The target was NADPH-dependent F420 reductase, from bacteria.

Target sequence: MRIGILGCGHIGKTLVRTLSAAGHEVKVANSRGPETIPSDVLSSGGRAVNVEEAVKDVEALILSIPLNRIPNVAPMIASVPSDTVIIDTSNYYPARDNKIDAIEAGKVESVWVSEQLSRPIAKA

Starting antibody Fv, numbered sequentially along each chain: VH: QVQLVQSGAEVKKPGSSVKVSCKASGYSISRSFINWVRQAPGQGLEWMGWIISILGIAYYNPKFKGRVTITADKSTSTAYMELSSLRSEDTAVYYCARYKSRSKMRYWGQGTTVTVSS VL: DIVMTQSPDSLAVSLGERATINCRSSQSFDNPKYPPSIEWYQQKPGQPPKLLIYKVSNRASGVPDRFSGSGSGTDFTLTISSLQAEDVAVYYCFHLFGSLYTFGGGTKVEIK

Structure prediction before any mutation:
């Protein structure tokens, strides 16, 4: 499969290695640029790219960024094909990351993400 | 070359569960989505959900949420669909289909007839 | 929820004539870079469905030229330009939106 990954924290790095080793075409991006992604992350394959390229021509797009950063990628995701599956692996850590008022008030995280992105989302 | 072989027909009582298997040969199920689609007698096709086996992530049609569980075993290249709390309206042929963006659902299993009757 | 409404429910067409099947979605899926993910499937009795058309208008491998797809916005069409005896089947539109997939209700095509 052609797979894009946004975010290169612990989960993102593991996904790049695992999916590349299984023979998938993997593109990974973070907010700092492809040059900041360590070469050992790509040891089983995959390419470090910018965000625009990571969402381009993919069958699945995996979000591995802090939950409060989801709105920041929404404009980029708006032009992703309607048949691209978006998978959210993001965790909500309000003590480390900023609070999200709707989630603090009881909204389910996956519903909130789906609303930010204006499409159905698979939660991991 | 690519084949999806499903488990045999089942007769079930209302309130029980059924688990249908779908074994892939000629490729590994870890390389694509597996979809489950059903068709009641004389009725149209109804999408139930999919799984990405390499990630263990499934997504379900909201109509079936809470009653359907889709799983996969990568070591045997087999996908499973389990439907619980069976009703007579769950009588149908159940298909698995491989989804891939360039071929979509080109490869289908032969279908598994599930009959729910008292 | 997305609803895909097919019309007509059944259609009788003379051999060699044009058959037209419509599919309407409950919402528009316009994208500036990509066509909507609309597919068409053919199903004959006792068989699993067969892919005919993907991405609105692309014929799948091995599908005869007489099958074509078109449409935009909420309205999509499958056309069989010259109906053959082997085209007697039920036809389904199918829509993919993110993680959610939806079949239309089907259109039965028969020889008049």
């Amino acid at each position: 499969m052609r797979i894009g990954i946004l975010g290169c924290g612990h989960i993102g790095k593991t996904l790049v290695r695992t999916l590349s080793a299984a023979g998938h075409e993997v593109k990974v991006a973070n907010s700092r640029g492809p040059e900041t992604i360590p070469s050992d992350v790509l040891s089983s394959g995959g390419r470090a790219v910018n965000v625009e390229e990571a969402v381009k021509d993919v069958e699945a797009l995996i979000l591995s960024i802090p939950l409060n950063r989801i709105p920041n990628v929404a404009p980029m995701i708006a032009s992703v094909p309607s048949d691209t599956v978006i998978i959210d692996t993001s965790n909500y850590y309000p003590a480390r990351d900023n609070k999200i008022d709707a989630i603090e008030a009881g909204k389910v995280e996956s519903v909130w993400v789906s609303e930010q992105l204006s499409r159905p989302i698979a939660k991991a | 070359q690519v084949q999806l072989v499903q488990s045999g027909a089942e007769v079930k009582k209302p309130g029980s569960s059924v688990k249908v298997s779908c074994k892939a040969s000629g490729y590994s199920i870890s390389r694509s989505f597996i979809n489950w689609v059903r068709q009641a007698p004389g009725q149209g096709l109804e999408w139930m959900g999919w799984i990405i086996s390499i990630l263990g992530i499934a997504y379900y049609n909201p109509k079936f949420k809470g009653r359907v569980t889709i799983t996969a075993d990568k070591s045997t290249s087999t996908a499973y669909m389990e439907l619980s709390s069976l009703r007579s309206e769950d009588t149908a042929v159940y298909y698995c289909a491989r989804y891939k963006s360039r071929s979509k659902m080109r490869y289908w299993g032969q279908g598994t007839t599930v009959t729910v009757s008292s | 929820d997305i609803v895909m409404t097919q019309s007509p429910d059944s259609l009788a067409v003379s051999l060699g004539e044009r058959a037209t099947i419509n599919c309407r979605s409950s919402q528009s899926f316009d994208n500036p870079k990509y066509p909507p993910s609309i597919e068409w499937y053919q199903q004959k009795p006792g068989q699993p469905p067969k892919l005919l058309i993907y991405k609105v208008s692309n014929r799948a491998s091995g599908v005869p030229d007489r099958f074509s797809g078109s449409g935009s916005g909420t309205d999509f069409t499958l056309t069989i330009s010259s109906l053959q005896a082997e085209d007697v089947a039920v036809y389904y539109c199918f829509h993919l939106f993110g993680s959610l997939y939806t079949f239309g209700g089907g259109t039965k095509v028969e020889i008049k």

All structures and binding effects described here came from computation, and none was measured in the laboratory.

Round 1 changed light F to W at position 97, in CDR-L3, where the phenyl ring lay against target R119 and P120. Bearing this substitution, the binder was predicted to bind more strongly, and it became the working design. W97 kept the same partners, although heavy Y59 lost touch with target I121. The broader indole probably covered the proline and arginine better.

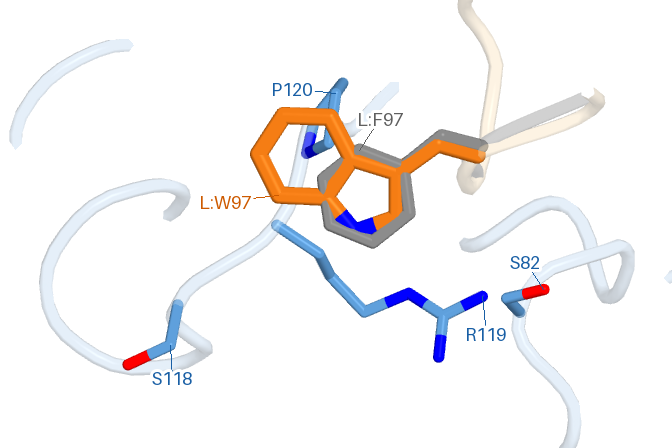
Light F to W at position 97 near target R119 and P120, with the old side chain gray, the new one orange and target residues blue. Here and below, any dashes link polar atoms that lie close in one sampled model; the description keeps to bonds found in a majority of the models.

Round 2 changed light N to I at position 31, in CDR-L1. The asparagine had hydrogen-bonded to the backbone of target S79 and V80. Predicted binding fell far below that of the working design, and the substitution was dropped. The variant could not be placed reliably on the target. A branched, nonpolar side chain may have been a poor neighbor for this exposed backbone.

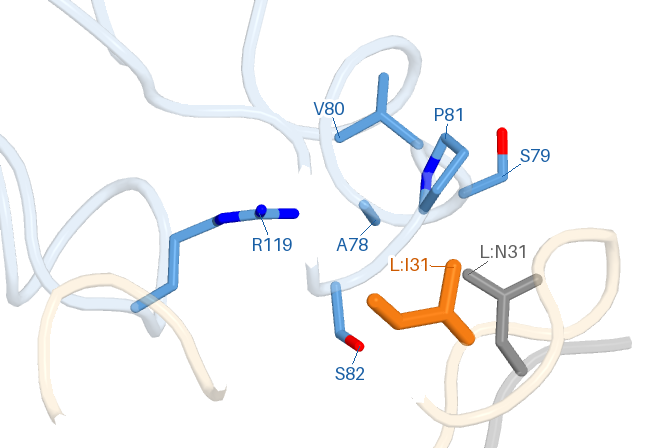
Light N to I at position 31, overlaid on the earlier pose near target S79, V80 and P81.

Round 3 changed light L to F at position 96, in CDR-L3. The leucine rested against target D83, and its backbone hydrogen-bonded to target S82. Had this substitution been adopted, the target would have been held far more weakly, according to the prediction. No dependable binding pose emerged. A rigid aromatic ring may have fitted badly beside the acidic loop.

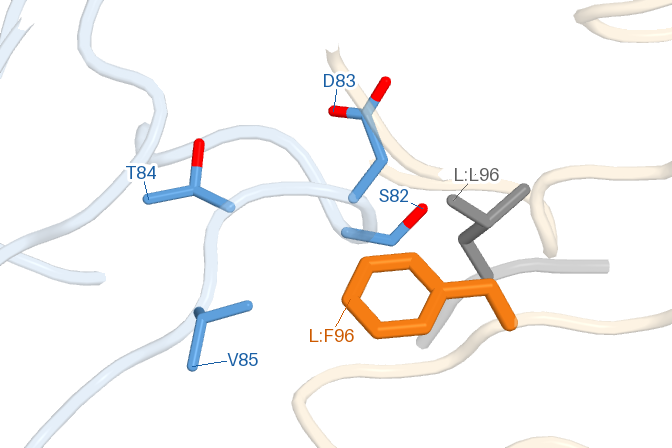
Light L to F at position 96, beside target S82 through V85.

Round 4 changed heavy Y to M at position 99, a CDR-H3 residue that hydrogen-bonded to target D83. The computed outcome was a large loss of binding, so the tyrosine stayed. The variant's position on the target was uncertain. Methionine lacks both the hydroxyl and the ring, and either could have mattered.

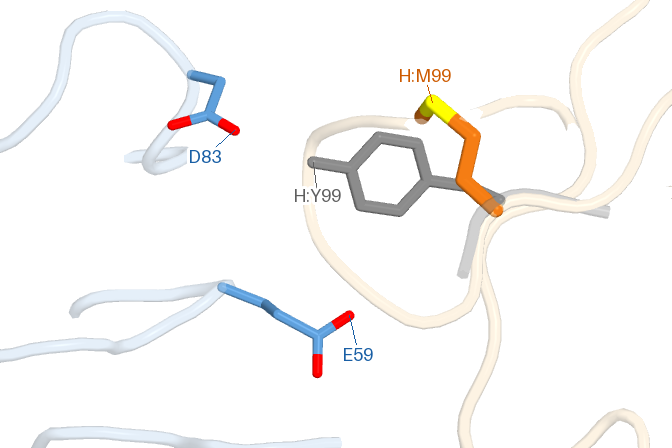
Heavy Y to M at position 99, overlaid on the earlier pose near target E59 and D83.

Round 5 changed heavy I to V at position 57, in CDR-H2, where it contacted target I87 and A124. This variant was predicted to bind better and became the working design. Valine kept both contacts, and heavy Y59 regained target I121. Removing one carbon may have let the loop settle more closely onto this hydrophobic surface.

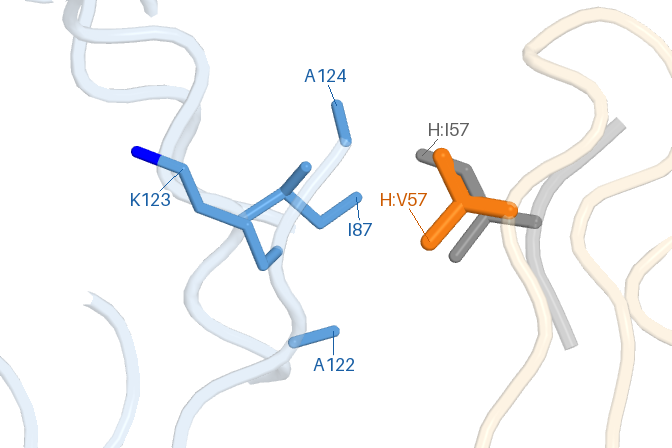
Heavy I to V at position 57, near target I87 and A124.

Round 6 combined heavy S to T at position 30, heavy I to F at position 52 and light L to R at position 96. Heavy S30 had made a backbone hydrogen bond to target H24, heavy I52 had touched target M1, and light L96 had lain against target D83. With these substitutions, the binder was predicted to bind more strongly, and all were carried forward.

Heavy T30 kept its bond, heavy F52 reached target M1, I3, L19, H24 and I87, and light R96 formed a salt bridge with target D83. Better hydrophobic filling and charge pairing were both plausible causes, but neither was isolated. The gain came even though light N31 lost its hydrogen bonds and light K33 left target S79, so those contacts were apparently dispensable here.

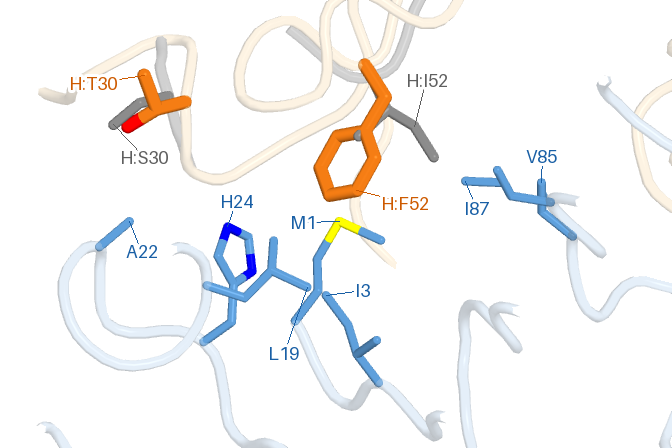
Heavy I to F at position 52 and S to T at position 30, with target M1, I3, L19, H24 and I87.

Round 7 changed light S to G at position 99, which only grazed target V85, P120, I121 and A122. Predicted binding was level with the working design, which was retained. Glycine still brushed target V85 and P120, suggesting that the serine side chain contributed little.

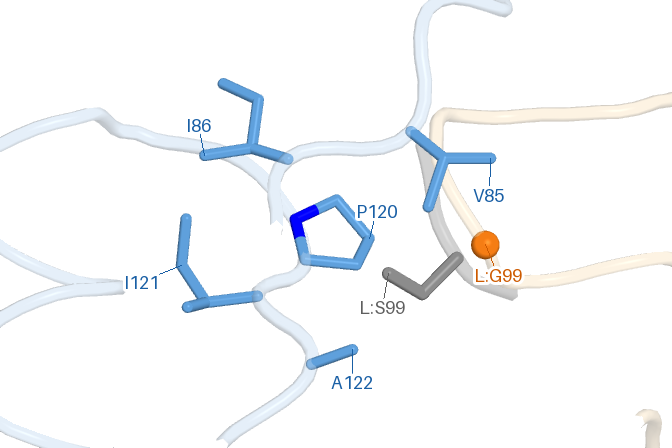
Light S to G at position 99, near target V85 and P120 through A122.

Round 8 combined heavy F to L at position 52, light W to F at position 97 and light L to S at position 100. Heavy F52 filled the patch around target I3, L19 and I87, light W97 lay against target R119 and P120, and light L100 also met P120. Adopting the set was expected to weaken the hold on the target, so it was dropped.

Heavy L52 reached only target M1. Both light residues kept their partners, with F97 adding target S82, and new hydrogen bonds joined heavy R31 to target G23 and light S37 to target D83. The emptier patch and the reversal of round 1 were likely costs, though their shares were unknown.

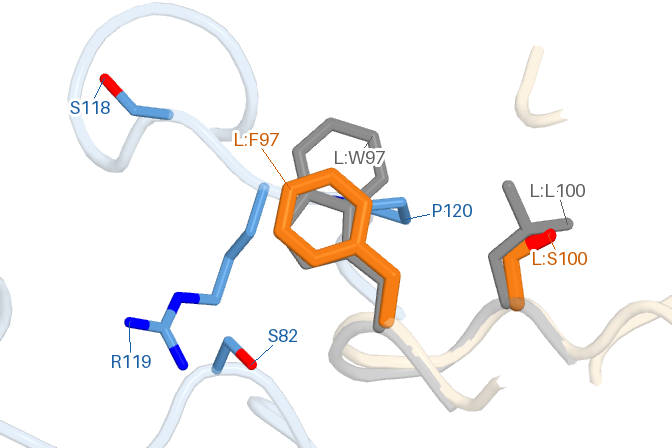
Light W to F at position 97 and L to S at position 100, near target S82, R119 and P120.

Round 9 combined heavy I to F at position 54, heavy S to A at position 101 and light N to E at position 31. Heavy I54 touched target T18 and L19, heavy S101 lay against target E59 and bonded to it through the backbone, and light N31 skimmed target S79 and V80. The outcome was a large predicted loss of binding, and none was kept.

Heavy F54 added target A22, but heavy F52 lost target I3, L19 and I87. Heavy A101 preserved the serine's contacts, light E31 had no lasting partner, and light S37 gained a hydrogen bond to target D83. The added ring may have displaced heavy F52, although the glutamate could also have been responsible.

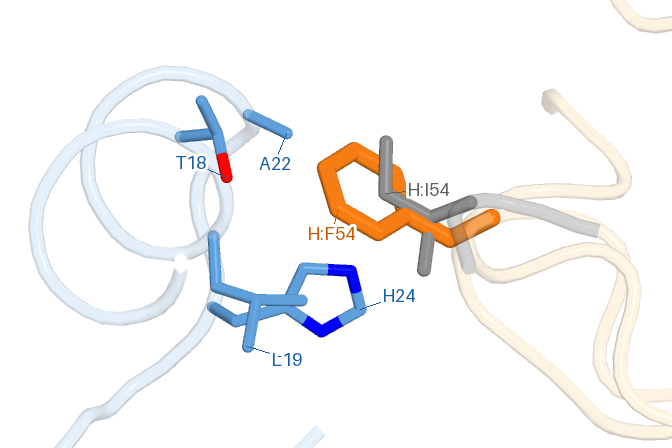
Heavy I to F at position 54, near target T18, L19, A22 and H24.

Round 10 changed heavy R to Q at position 31, in CDR-H1. The arginine hydrogen-bonded to the backbone of target A22 and leaned on target G23. In the prediction, this variant bound about as well, and it was not adopted. Glutamine kept the bond to A22, while light N31 regained its bond to target V80 and heavy F52 lost target L19. The positive charge seemed unnecessary.

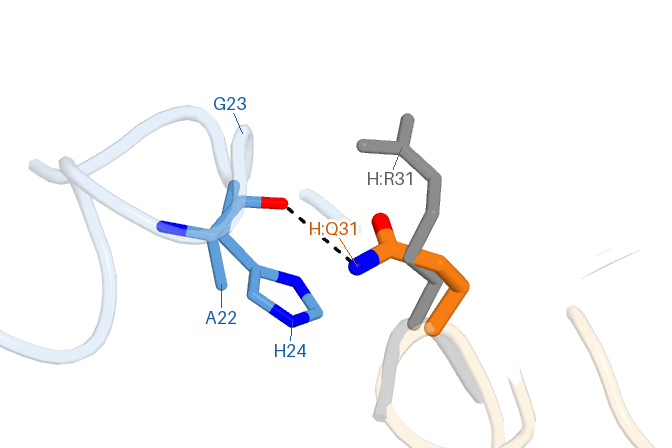
Heavy R to Q at position 31, beside target A22, G23 and H24.

Round 11 combined heavy F to T at position 52, heavy S to D at position 101 and light Y to V at position 34. The original residues contacted, respectively, the target's hydrophobic patch, target E59, and target V80 and P81. Bearing these substitutions, the binder was predicted to bind far less strongly, and they were discarded.

Heavy T52 only brushed target M1 and I87, neighboring heavy L55 moved from target L19 to I62 and I87, and light V34 shifted to target S79 and P81. Salt bridges appeared between heavy D101 and target R2 and between heavy K104 and target D83, but D101 also sat near the like-charged D83. The new charge pairs probably could not offset that repulsion and the loss of the aromatic rings.

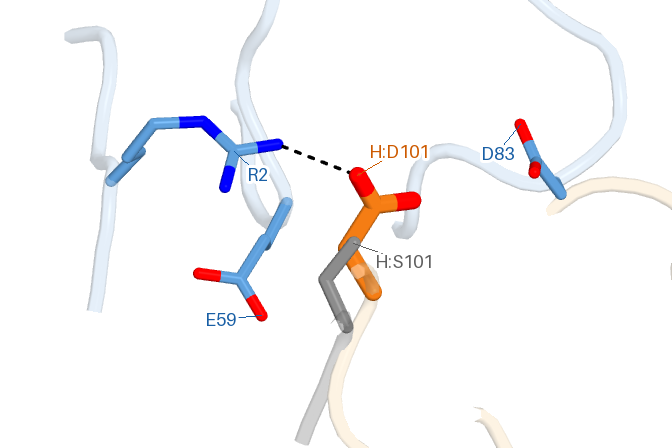
Heavy S to D at position 101, among target R2, E59 and D83.

Round 12 changed light S to D at position 99, the serine in faint contact with target V85 and P120 through A122. Computed binding was sharply down against the working design, so serine stayed. Aspartate pressed against target V85, P120 and I121 and hydrogen-bonded to the backbone of target I86 and A122, while light S37 and R96 gained hydrogen bonds to target D83. The added contacts did not explain the loss. Burying a charge among nonpolar residues may have cost more than the bonds returned.

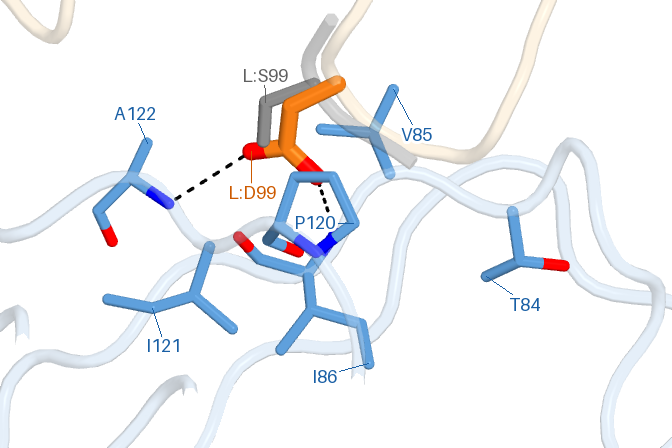
Light S to D at position 99, near target V85, I86 and P120 through A122.

Round 13 made heavy S to A at position 101 alone, at the residue adjoining target E59. If adopted, it was expected to hold the target about equally tightly, and the working design stood. Alanine kept both the contact and the backbone hydrogen bond. The hydroxyl therefore seemed expendable, and this substitution was an unlikely cause of the loss in round 9.

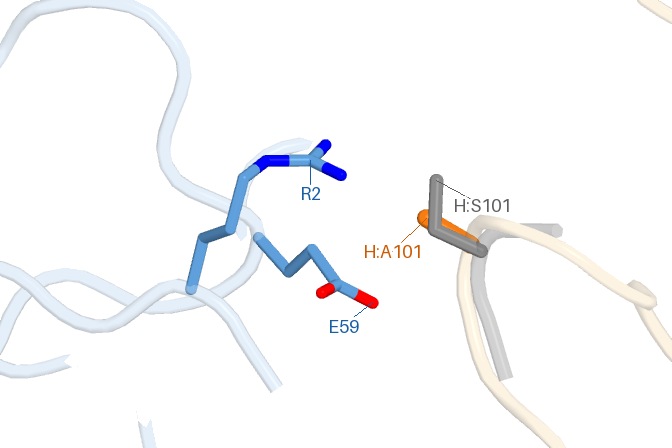
Heavy S to A at position 101, near target R2 and E59.

Round 14 combined three heavy substitutions: S to Y at position 32, F to W at position 52 and I to F at position 54. S32 grazed target M1, F52 occupied the hydrophobic patch, and I54 touched target T18 and L19. The predicted outcome was no real change in binding, and the set was not kept.

Heavy Y32 and F54 had the same partners as their predecessors, while heavy W52 stayed in the patch, trading target H24 for I62. Heavy L55 moved from target L19 to I87, and heavy T30 and S101 lost their backbone hydrogen bonds. Gains and losses may have cancelled. Heavy F54 was tolerated here, so its effect in round 9, if any, probably depended on context.

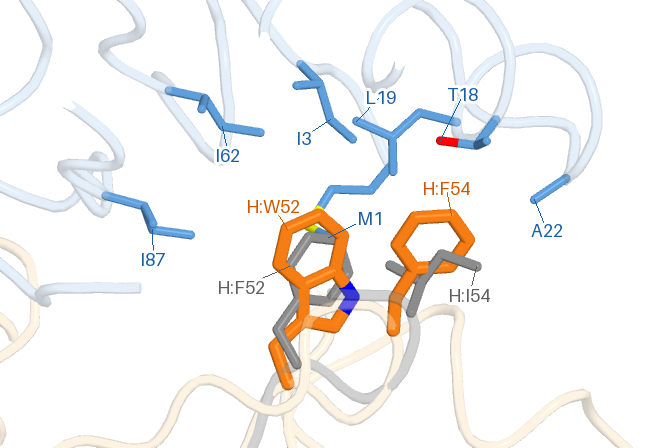
Heavy F to W at position 52 and I to F at position 54, with target M1, I3, T18, L19, I62 and I87.

Round 15 changed heavy R to S at position 31, which had contacted target A22 and G23. This variant was modelled as binding about the same and was set aside. Serine lost the hydrogen bond to A22 and merely skimmed target M1 and H24, implying that the bond was worth little.

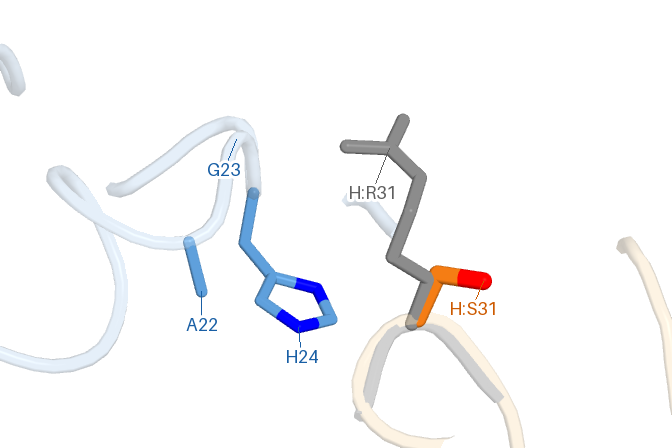
Heavy R to S at position 31, beside target A22, G23 and H24.

Round 16 changed heavy F to L at position 33, whose ring lay against target M1 and V85. With this substitution, predicted binding strength was essentially unchanged, and phenylalanine was retained. Leucine touched both residues only lightly, while light K55 gained a salt bridge to target D83, which may have compensated.

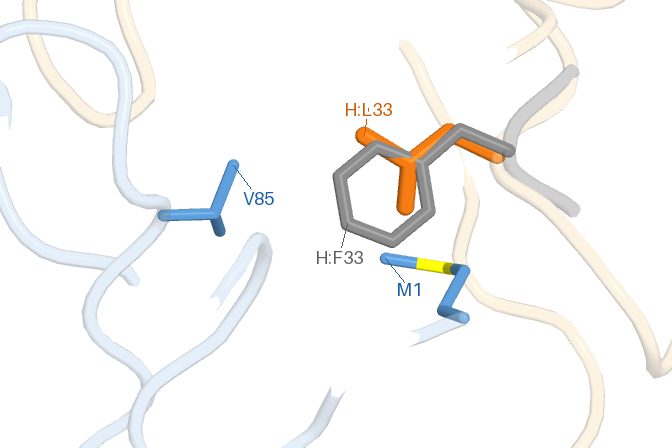
Heavy F to L at position 33, near target M1 and V85.

Round 17 changed heavy K to H at position 100, which made only glancing contact with target E59. Predicted binding stayed flat against the working design, so lysine remained. Histidine found no steady partner, and heavy S101 gained a hydrogen bond to E59. This position appeared peripheral.

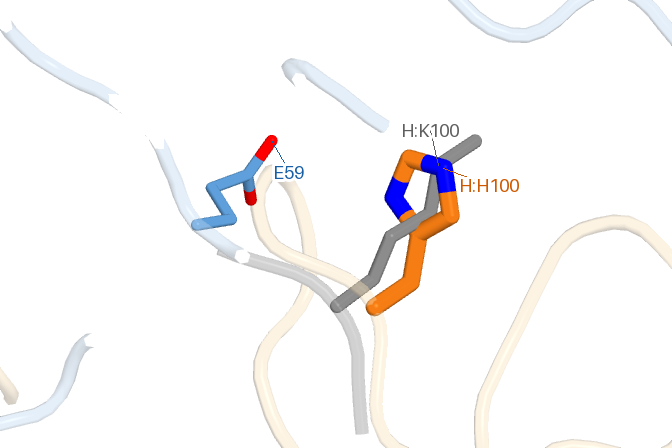
Heavy K to H at position 100, near target E59.

The best design was the one from round 6, with heavy T30, F52 and V57 and light R96 and W97. It had a confidently modelled interface and was predicted to bind far better than the starting antibody.

Final sequence: VH: QVQLVQSGAEVKKPGSSVKVSCKASGYSITRSFINWVRQAPGQGLEWMGWIFSILGVAYYNPKFKGRVTITADKSTSTAYMELSSLRSEDTAVYYCARYKSRSKMRYWGQGTTVTVSS VL: DIVMTQSPDSLAVSLGERATINCRSSQSFDNPKYPPSIEWYQQKPGQPPKLLIYKVSNRASGVPDRFSGSGSGTDFTLTISSLQAEDVAVYYCFHRWGSLYTFGGGTKVEIK

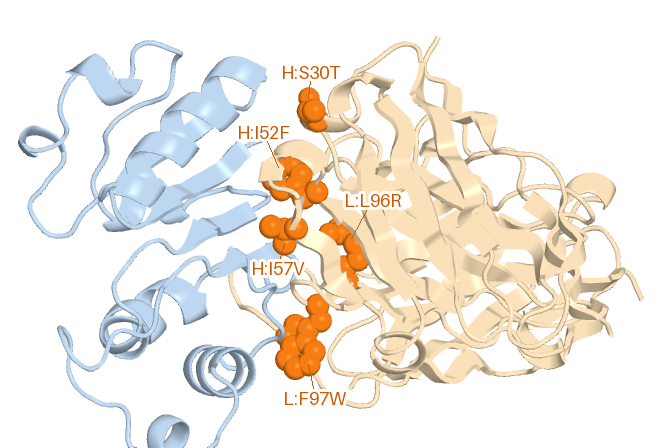
The whole final complex, with the target pale blue, the binder pale orange and side chains that differ from the start as orange spheres.

Overall, the predictions favored hydrophobic coverage of target M1, I3, L19, V85, I87 and I121 through A124. The best designs had an aromatic residue at heavy 52 and valine at heavy 57, supported by heavy W50, I54, L55 and Y59. Leucine and threonine at heavy 52 appeared only in combinations predicted to bind worse. Over target R119 and P120, tryptophan was preferred to phenylalanine at light 97.

Around target S82 and D83, the predictions favored polar partners: tyrosine at heavy 99, the backbone hydrogen bond from light G98, and arginine at light 96, although the arginine was never tested alone. Light 99 suited a small, neutral residue, and light 31 was best left as asparagine. Heavy 31, 33, 100 and 101 tolerated the single substitutions tried without predicted gain.

The clearest things to avoid were isoleucine at light 31, phenylalanine at light 96, aspartate at light 99 and methionine at heavy 99. Extra hydrogen bonds or salt bridges did not by themselves ensure better predicted binding, particularly where they came with a buried charge or a poorly filled hydrophobic patch.